# Side-chain replacements in a minibinder against a *Trichinella* cystatin domain-containing protein

The site on this cystatin domain-containing protein from *Trichinella* posed a problem of mixed chemistry. A binder had to accommodate an extended hydrophobic segment with exposed backbone groups, a helix bearing both aliphatic and basic side chains, and loops containing tyrosines and charged residues. Covering such a surface buries nonpolar groups, but also takes water from polar groups that then need new partners.

Target sequence: MSAVLFIVVIACLFTNTEESWAAAQRQLGLIKIVIYKKDLAHFEYFHKILEAIDATSPVTYTGTVIFIARMTKCMTSPKMRIKEIYQDCEETGSRLYCTLNYRYQDKPEDYALKCDPIDDSHT

Starting sequence of the 90-residue helical binder: MTVQELIEKTAKEYNEYVEKNGITSSEEQVDVLIEIIDKNSKITSDKKVVETLWWEFYLLVANISDEIYDNMVELVDKVHQAQEEFLKSQ

The predicted pose of the binder on its target:
């Protein structure tokens, strides 16, 4: 039995007035797709997004999202679905602090992404 | 008409159409959504409002599909491609 997709609109969340962490949460699905496509194009292993931290409120074609990610032990494969990555793949290595600058008209795999390891040794 | 009013109008029309017509396929649901967004994009000449309308539904499909559907990448790509085609036709 297939579910009917209902769209619930929360009026205030579609404007520039939402808090930056809430704007980041609204973009979580997008950044999961972007990272999936970048992993397939450029990396031997998939990454998981652990936490969305901050974002501009994208009301136009461009924006910035800040999030925490981590590499997994799952090798990249176009046969693997995003849902399976988050369900099945063990995380490895350092947590990564990532900044994504996107323009929707570019291909997702070409969005500007910069990630730096988080030094957890002191904390 | 504000972008907020167009977003609410689009969502309402989509929900009513898919419920009334018993549309349960995720691909067909997205096709219906795209048609309604396209129709409502033509109500106004304000390019920023139109661009925002497409972007907000692109984000909505990405988040909903992540929770509900195994084929979220395909569904989100359909909305993105429709948005690109609409904007190029302007």
């Amino acid at each position: 039995m297939s579910a009917v997709l209902f769209i619930v609109v929360i009026a205030c969340l579609f404007t520039n007035t939402e808090e930056s962490w809430a704007a980041a949460q609204r973009q979580l699905g997008l950044i999961k797709i972007v990272i999936y496509k970048k992993d397939l194009a450029h990396f031997e292993y998939f990454h998981k997004i652990l936490e969305a931290i901050d974002a501009t409120s994208p009301v136009t074609y461009t924006g910035t999202v800040i999030f925490i990610a981590r590499m997994t032990k799952c090798m990249t494969s176009p046969k693997m679905r995003i849902k399976e990555i988050y369900q099945d793949c063990e995380e490895t290595g350092s947590r990564l602090y990532c900044t994504l600058n996107y323009r929707y008209q570019d291909k997702p795999e070409d969005y500007a992404l910069k990630c730096d390891p988080i030094d957890d040794s002191h904390t | 008409m504000t972008v907020q009013e167009l977003i609410e109008k689009t969502a309402k029309e989509y929900n009513e159409y898919v419920e009334k017509n018993g549309i349960t396929s995720s691909e067909e649901q997205v096709d219906v959504l795209i048609e309604i967004i396209d129709k409502n994009s033509k109500i106004t000449s304000d390019k920023k409002v139109v661009e925002t309308l497409w972007w907000e539904f692109y984000l909505l499909v990405a988040n909903i599909s992540d929770e509900i559907y195994d084929n979220m990448v395909e569904l989100v790509d359909k909305v993105h491609q429709a948005q690109e085609e609409f904007l190029k036709s302007q």

All structures and binding outcomes were predicted computationally, not measured by experiment. Each variant was made from the best design so far and compared with it.

## Phe57 to Leu and Asp77 to Thr

Binder Phe57, in helix 3, lay against target Ile7, while Asp77, in helix 4, formed a salt bridge with target Lys37. Replacing them with Leu and Thr was strongly disfavored by the calculation, and no reliable complex emerged. Reduced hydrophobic bulk, the missing charge or both may have been responsible.

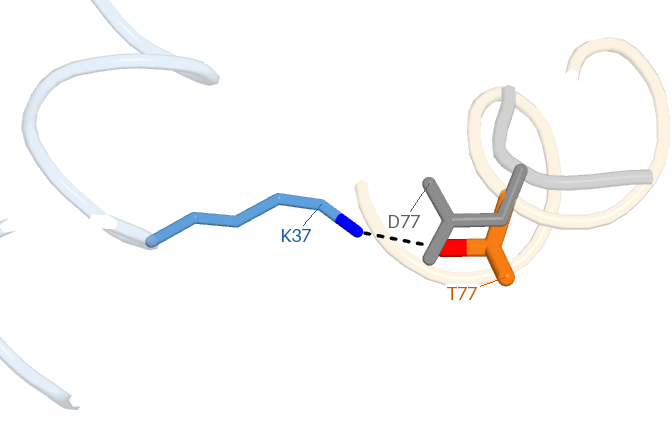
Binder Asp77 to Thr beside target Lys37, with the old side chain in gray, the new one in orange and the target in blue. Dashes in these pictures mark polar contacts in a single prediction; the text counts only contacts that most of the models share.

## Asn15 to Trp and Trp55 to Ile

In helix 1, Asn15 contacted target Phe6 and hydrogen-bonded to the backbone of target Ile7. Trp55, in helix 3, sat among target Leu30, Pro58, Tyr102 and Tyr104. The variant with Trp15 and Ile55 ranked far worse and could not be placed with confidence. Tryptophan probably could not reproduce the amide's bond, and isoleucine may have covered the tyrosines poorly.

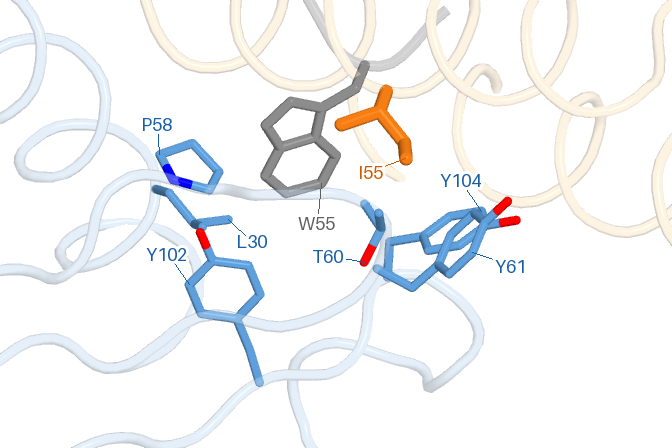
Binder Trp55 to Ile, with target Leu30, Pro58, Tyr102 and Tyr104.

## Gln4 to Tyr and Thr52 to Tyr

Tyrosine replaced both Gln4, which grazed target Val9, Ala11 and Phe14 from helix 1, and Thr52, a helix 3 residue without a steady partner. This variant was predicted to bind more weakly. Tyr4 made no lasting contact, and Tyr52 only brushed target Pro58. Binder Asn63 gained packing against target Arg26, while binder His80 lost its hydrogen bond to the target backbone. These changes offered no clear explanation.

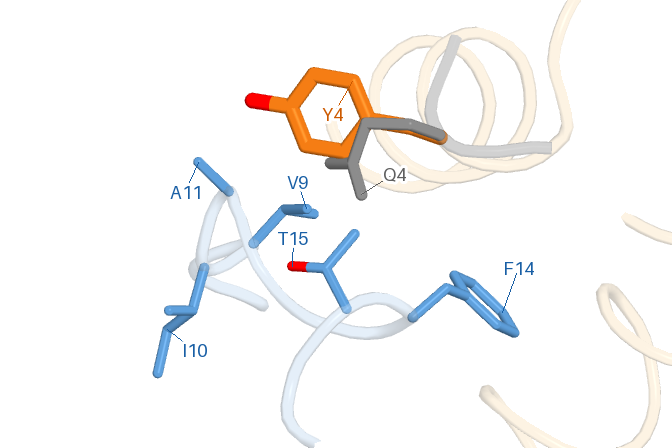
Binder Gln4 to Tyr near target Val9, Ala11 and Phe14.

## Asn63 to Glu and His80 to Tyr

Asn63, in helix 3, hydrogen-bonded to the backbone of target Arg26 and Gly29. His80, in helix 4, rested against target Tyr104 and bonded to its backbone. Introducing Glu63 and Tyr80 was computed to be highly unfavorable, leaving the binding mode uncertain. Glutamate cannot donate hydrogen bonds to backbone carbonyls as asparagine can, a plausible cause, although the larger ring at position 80 may have contributed.

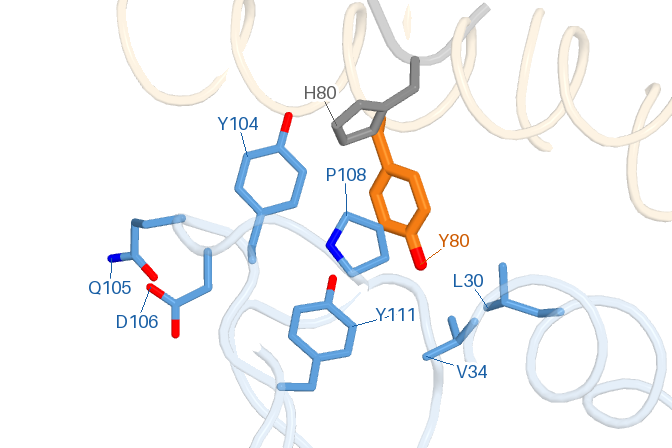
Binder His80 to Tyr among target Tyr104, Pro108 and Tyr111.

## Glu51 to Ala and His80 to Lys

Alanine replaced Glu51, a helix 3 residue that touched and hydrogen-bonded to target Tyr61, and lysine replaced His80 beside target Tyr104. The pair ranked far worse, with no dependable structure. Alanine may have been too small to cover this edge of the site, or a flexible cation may have been a poor substitute for the histidine ring.

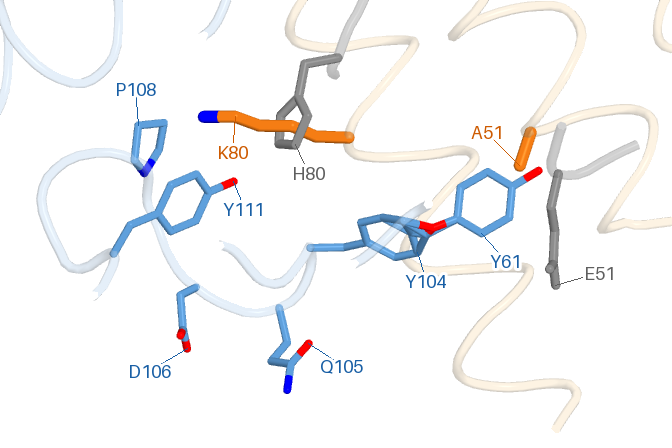
Binder His80 to Lys and Glu51 to Ala, with target Tyr61, Tyr104 and Pro108.

## Glu51 to Ala and Asn63 to Glu

Ala51 and Glu63 were next combined, altering the side chains that bonded to target Tyr61 and to the target helix backbone. The calculation strongly disfavored this combination and settled on no convincing arrangement. Keeping binder His80 was thus not enough, but neither replacement had been examined alone, so their costs could not be separated.

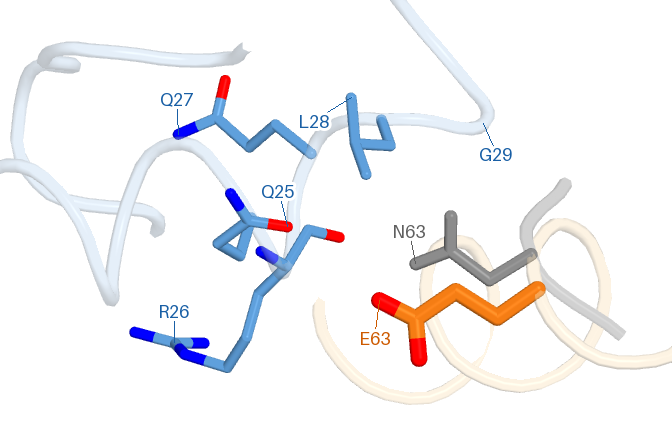
Binder Asn63 to Glu beside target residues Gln25 through Gly29.

## Glu19 to Leu and Ala62 to Leu

Glu19, in helix 1, leaned on target Phe6, and Ala62, in helix 3, fitted against target Gly29. With leucine at both positions, predicted binding was much weaker and the geometry unresolved. Glycine lets a neighboring helix approach closely, so a bulky residue opposite it may have held the helices apart.

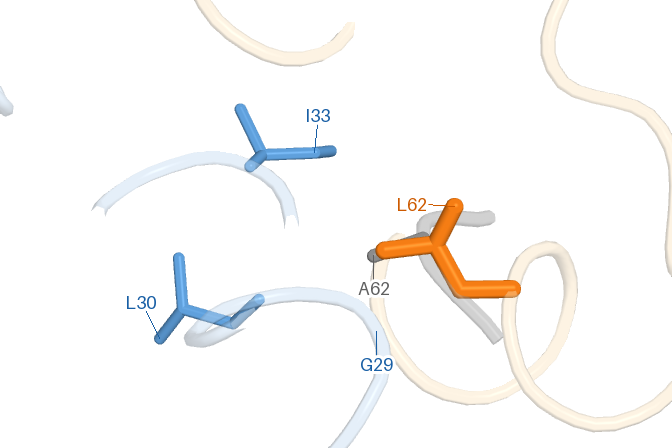
Binder Ala62 to Leu, overlaid on the earlier design's pose, with target Gly29, Leu30 and Ile33.

## Glu56 to Pro and Tyr69 to Phe

Glu56, in helix 3, contacted target Phe14 and formed a salt bridge with target Arg26, while the loop residue Tyr69 met target Leu5. Changing them to Pro and Phe was computed to be very unfavorable. No trustworthy complex was obtained. Proline removed the charge and probably distorted the helix, though loss of the tyrosine hydroxyl could also have mattered.

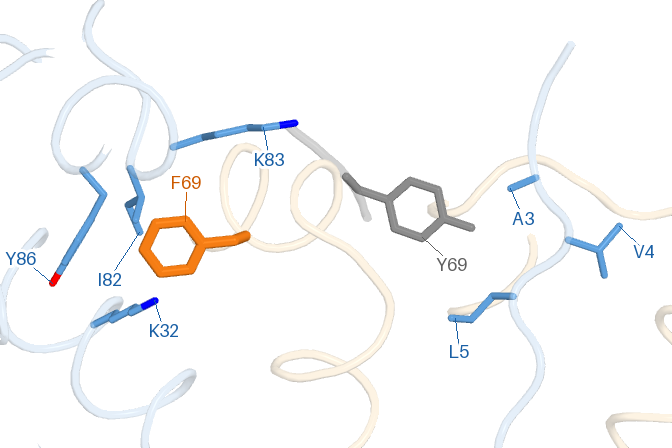
Binder Tyr69 to Phe, superimposed on the earlier design's pose, near target Ala3, Val4 and Leu5.

## Thr52 to Leu and Glu84 to Tyr

Thr52 had no persistent contact, and Glu84, in helix 4, only skimmed target Tyr104 and Gln105. The variant carrying Leu52 and Tyr84 ranked about the same, so the starting design was retained. Leu52 lightly touched target Phe14 and Pro58, Tyr84 settled against target Gln105, and binder Met72 lost contact with target Ile82. Small gains and losses may have cancelled.

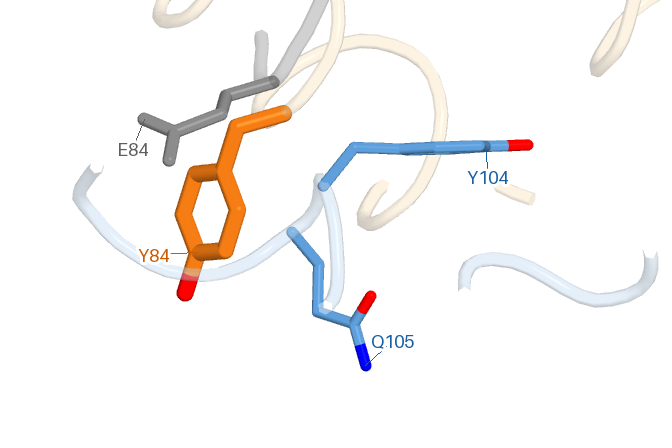
Binder Glu84 to Tyr beside target Tyr104 and Gln105.

## Glu51 to Leu and Gln83 to Arg

Leucine replaced Glu51, the hydrogen-bond partner of target Tyr61, and arginine replaced Gln83, which lay against target Tyr104 from helix 4. This variant was predicted to bind more tightly, and both replacements were carried forward.

Arg83 hydrogen-bonded to the backbone of target Tyr104, a residue that Leu51 only grazed. Binder His80 gave up its bond to that backbone, while binder Trp55 gained a bond to the same tyrosine and left target Pro58. Binder Lys48 and Met72 now reached target Tyr61 and Gly29, respectively. Arginine's long reach as a donor may have suited the loop, but the gain could not be assigned to either replacement alone.

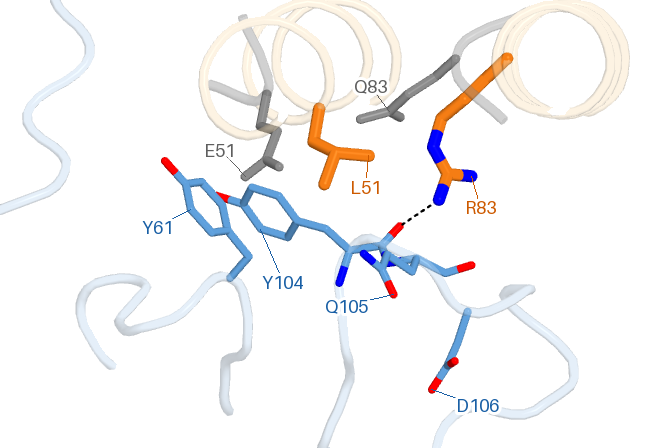
Binder Gln83 to Arg and Glu51 to Leu, with target Tyr61, Tyr104, Gln105 and Asp106.

## Glu19 to Leu and Val76 to Ile

In the best design so far, Glu19 contacted target Phe6, and Val76, in helix 4, contacted target Ile33. Their replacement by Leu and Ile ranked far worse. Ile76 kept its partner, but Leu19 had no steady one, and the binder shifted. Binder Ile7 parted from target Val9, and binder Ala11 and Asn15 lost their respective packing and hydrogen bond with target Ile7. A loosened helix 1 was a likely cause.

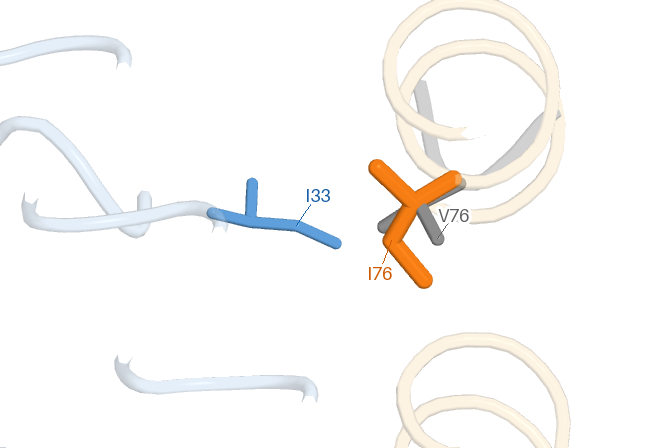
Binder Val76 to Ile beside target Ile33.

## Gln4 to Val and Arg83 to His

Gln4 made glancing contact with target Val9, Ala11 and Cys12, and Arg83 bonded to the backbone of target Tyr104. Val4 with His83 was heavily disfavored by the calculation, which could not position the binder reliably. Histidine may have been too short to reach the loop backbone, and valine is also a comparatively poor helix former.

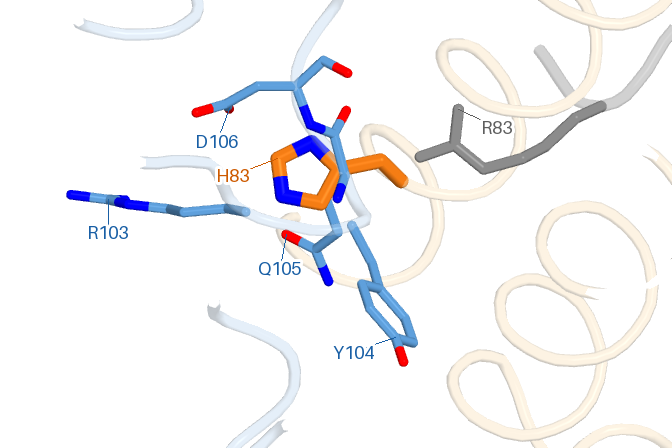
Binder Arg83 to His, laid over the earlier design's pose, with target residues Arg103 through Asp106.

## Asn15 to Leu and Ile68 to Leu

Leucine replaced both Asn15, which engaged target Phe6 and the backbone of target Ile7, and Ile68, which brushed target Leu5 from helix 3. Much weaker binding was predicted. In a shifted complex, Leu15 lay against target Ile7 and Ile10, while Leu68 had no stable partner. New nonpolar contacts formed, but binder Ile7, Ala11 and Tyr14 each lost earlier packing. Both variants lacking Asn15 had fared badly, suggesting that its backbone bond helped hold the extended segment in register.

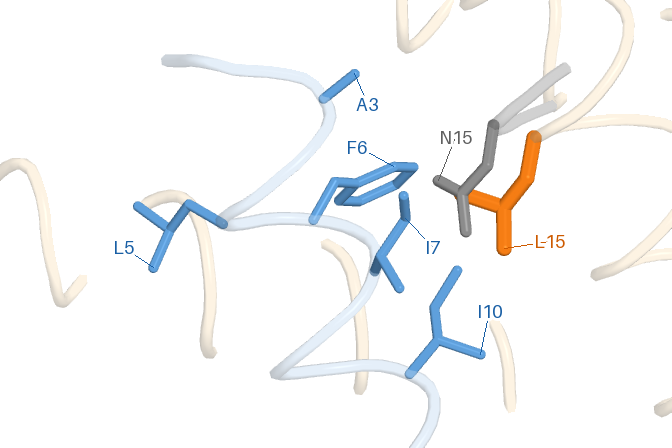
Binder Asn15 to Leu, with target Phe6, Ile7 and Ile10.

## Glu19 to Ile and Asp70 to Asn

Glu19 adjoined target Phe6, and the loop residue Asp70 held target Arg81 through packing, a backbone hydrogen bond and a salt bridge. Ile19 with Asn70 was computed to be unfavorable. Ile19 found no steady contact, and Asn70 only skimmed target Arg81 and Lys83. Binder Ile7 moved from target Val9 to Phe14, and binder Ala11 and Met72 lost packing. The missing ion pair and the disturbance of helix 1 were both plausible causes.

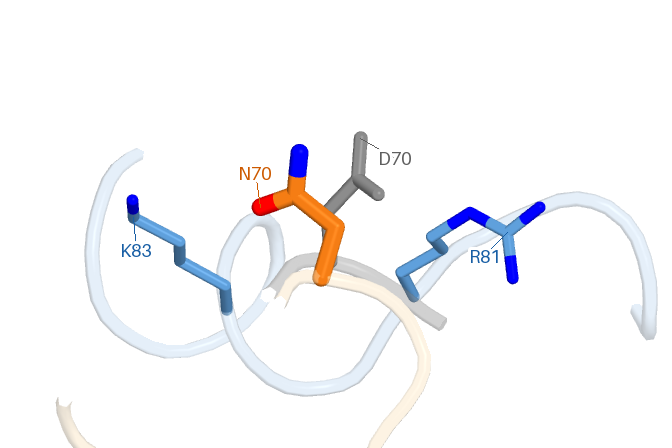
Binder Asp70 to Asn near target Arg81 and Lys83.

## Thr52 to Ile and Tyr58 to Glu

In the best design so far, Thr52 hydrogen-bonded to target Tyr61, and Tyr58, also in helix 3, covered target Leu30. With Ile52 and Glu58, the design ranked far worse and its placement became uncertain. A carboxylate beside leucine probably carried a desolvation cost, and isoleucine lacked the threonine hydroxyl.

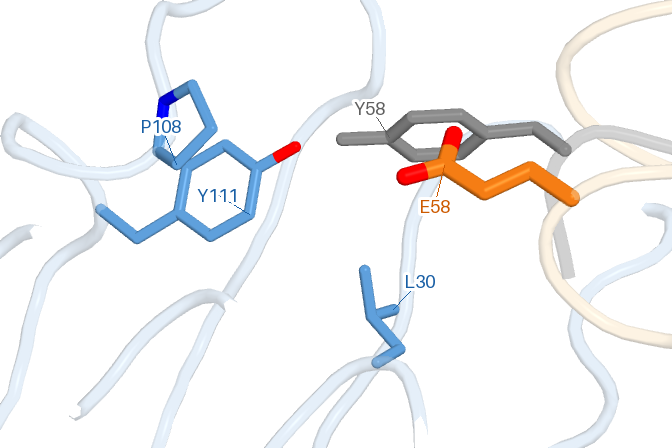
Binder Tyr58 to Glu, with target Leu30, Pro108 and Tyr111.

## Trp55 to His and His80 to Asp

Trp55 contacted target Leu30, Tyr102 and Tyr104, hydrogen-bonding to the last, while His80 now lay against target Lys107 and Pro108. The calculation strongly favored His55 with Asp80, and both were kept.

His55 stayed against both tyrosines and hydrogen-bonded to target Tyr102. Binder Thr52 gained contact with target Tyr104, binder Tyr58 reached target Pro108, and binder Arg83 bonded to the backbone of target Asp106. The smaller side chains may have let this loop settle closer. Asp80 touched target Pro108 but sat near the like charge of target Glu109, so its own contacts did not explain the gain.

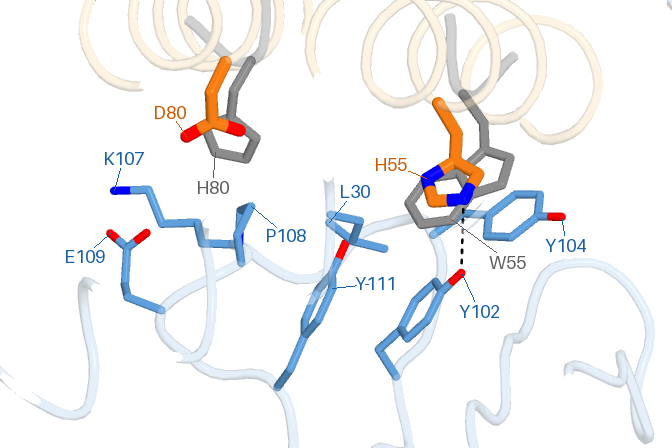
Binder Trp55 to His and His80 to Asp, with target Tyr102, Tyr104, Pro108 and Glu109.

## The resulting design

The best design overall combined Glu51 to Leu, Trp55 to His, His80 to Asp and Gln83 to Arg. It ranked far better than the start, and its interface was predicted with confidence.

Final sequence: MTVQELIEKTAKEYNEYVEKNGITSSEEQVDVLIEIIDKNSKITSDKKVVLTLWHEFYLLVANISDEIYDNMVELVDKVDQAREEFLKSQ

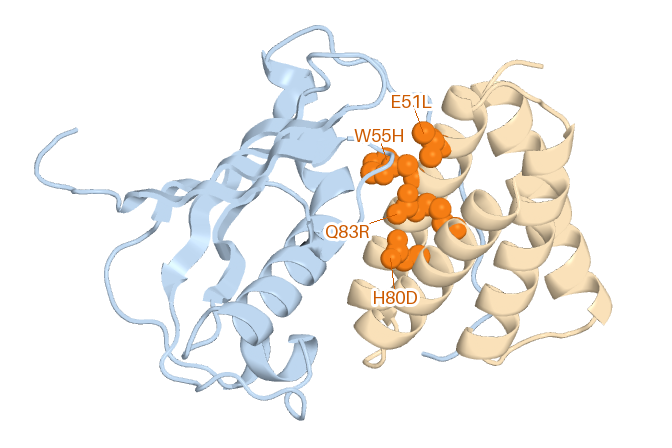
The whole final complex, with the target pale blue, the binder pale orange and side chains that differ from the start as orange spheres.

## What the target required of a binder

The predictions favored hydrophobic contact supported by hydrogen bonds to the target backbone. Along the extended segment, binder Ile7, Ala11, Tyr14, Leu33, Phe57 and Ile64 supplied nonpolar surface, and Asn15 and Gln29 supplied amides. Against the target helix, the binder placed hydrophobic Tyr58, Leu59, Met72, Val73 and Val76, a small Ala62 and the amide of Asn63. Acidic binder residues Glu56, Asp66, Glu74 and Asp77 paired with target Arg26, Lys32, Arg81 and Lys37, respectively.

The computed gains arose around target Tyr102 to Pro108, where binder Leu51 was favored together with a long donor at 83, and a compact polar ring at 55 together with a short side chain at 80. Disfavored variants removed the binder's amides at 15 or 63, removed its acids at 19, 70 or 77, or introduced proline at 56, charge at 58 or bulk at 62. Because replacements always came in pairs, each of these single-position preferences remained an inference.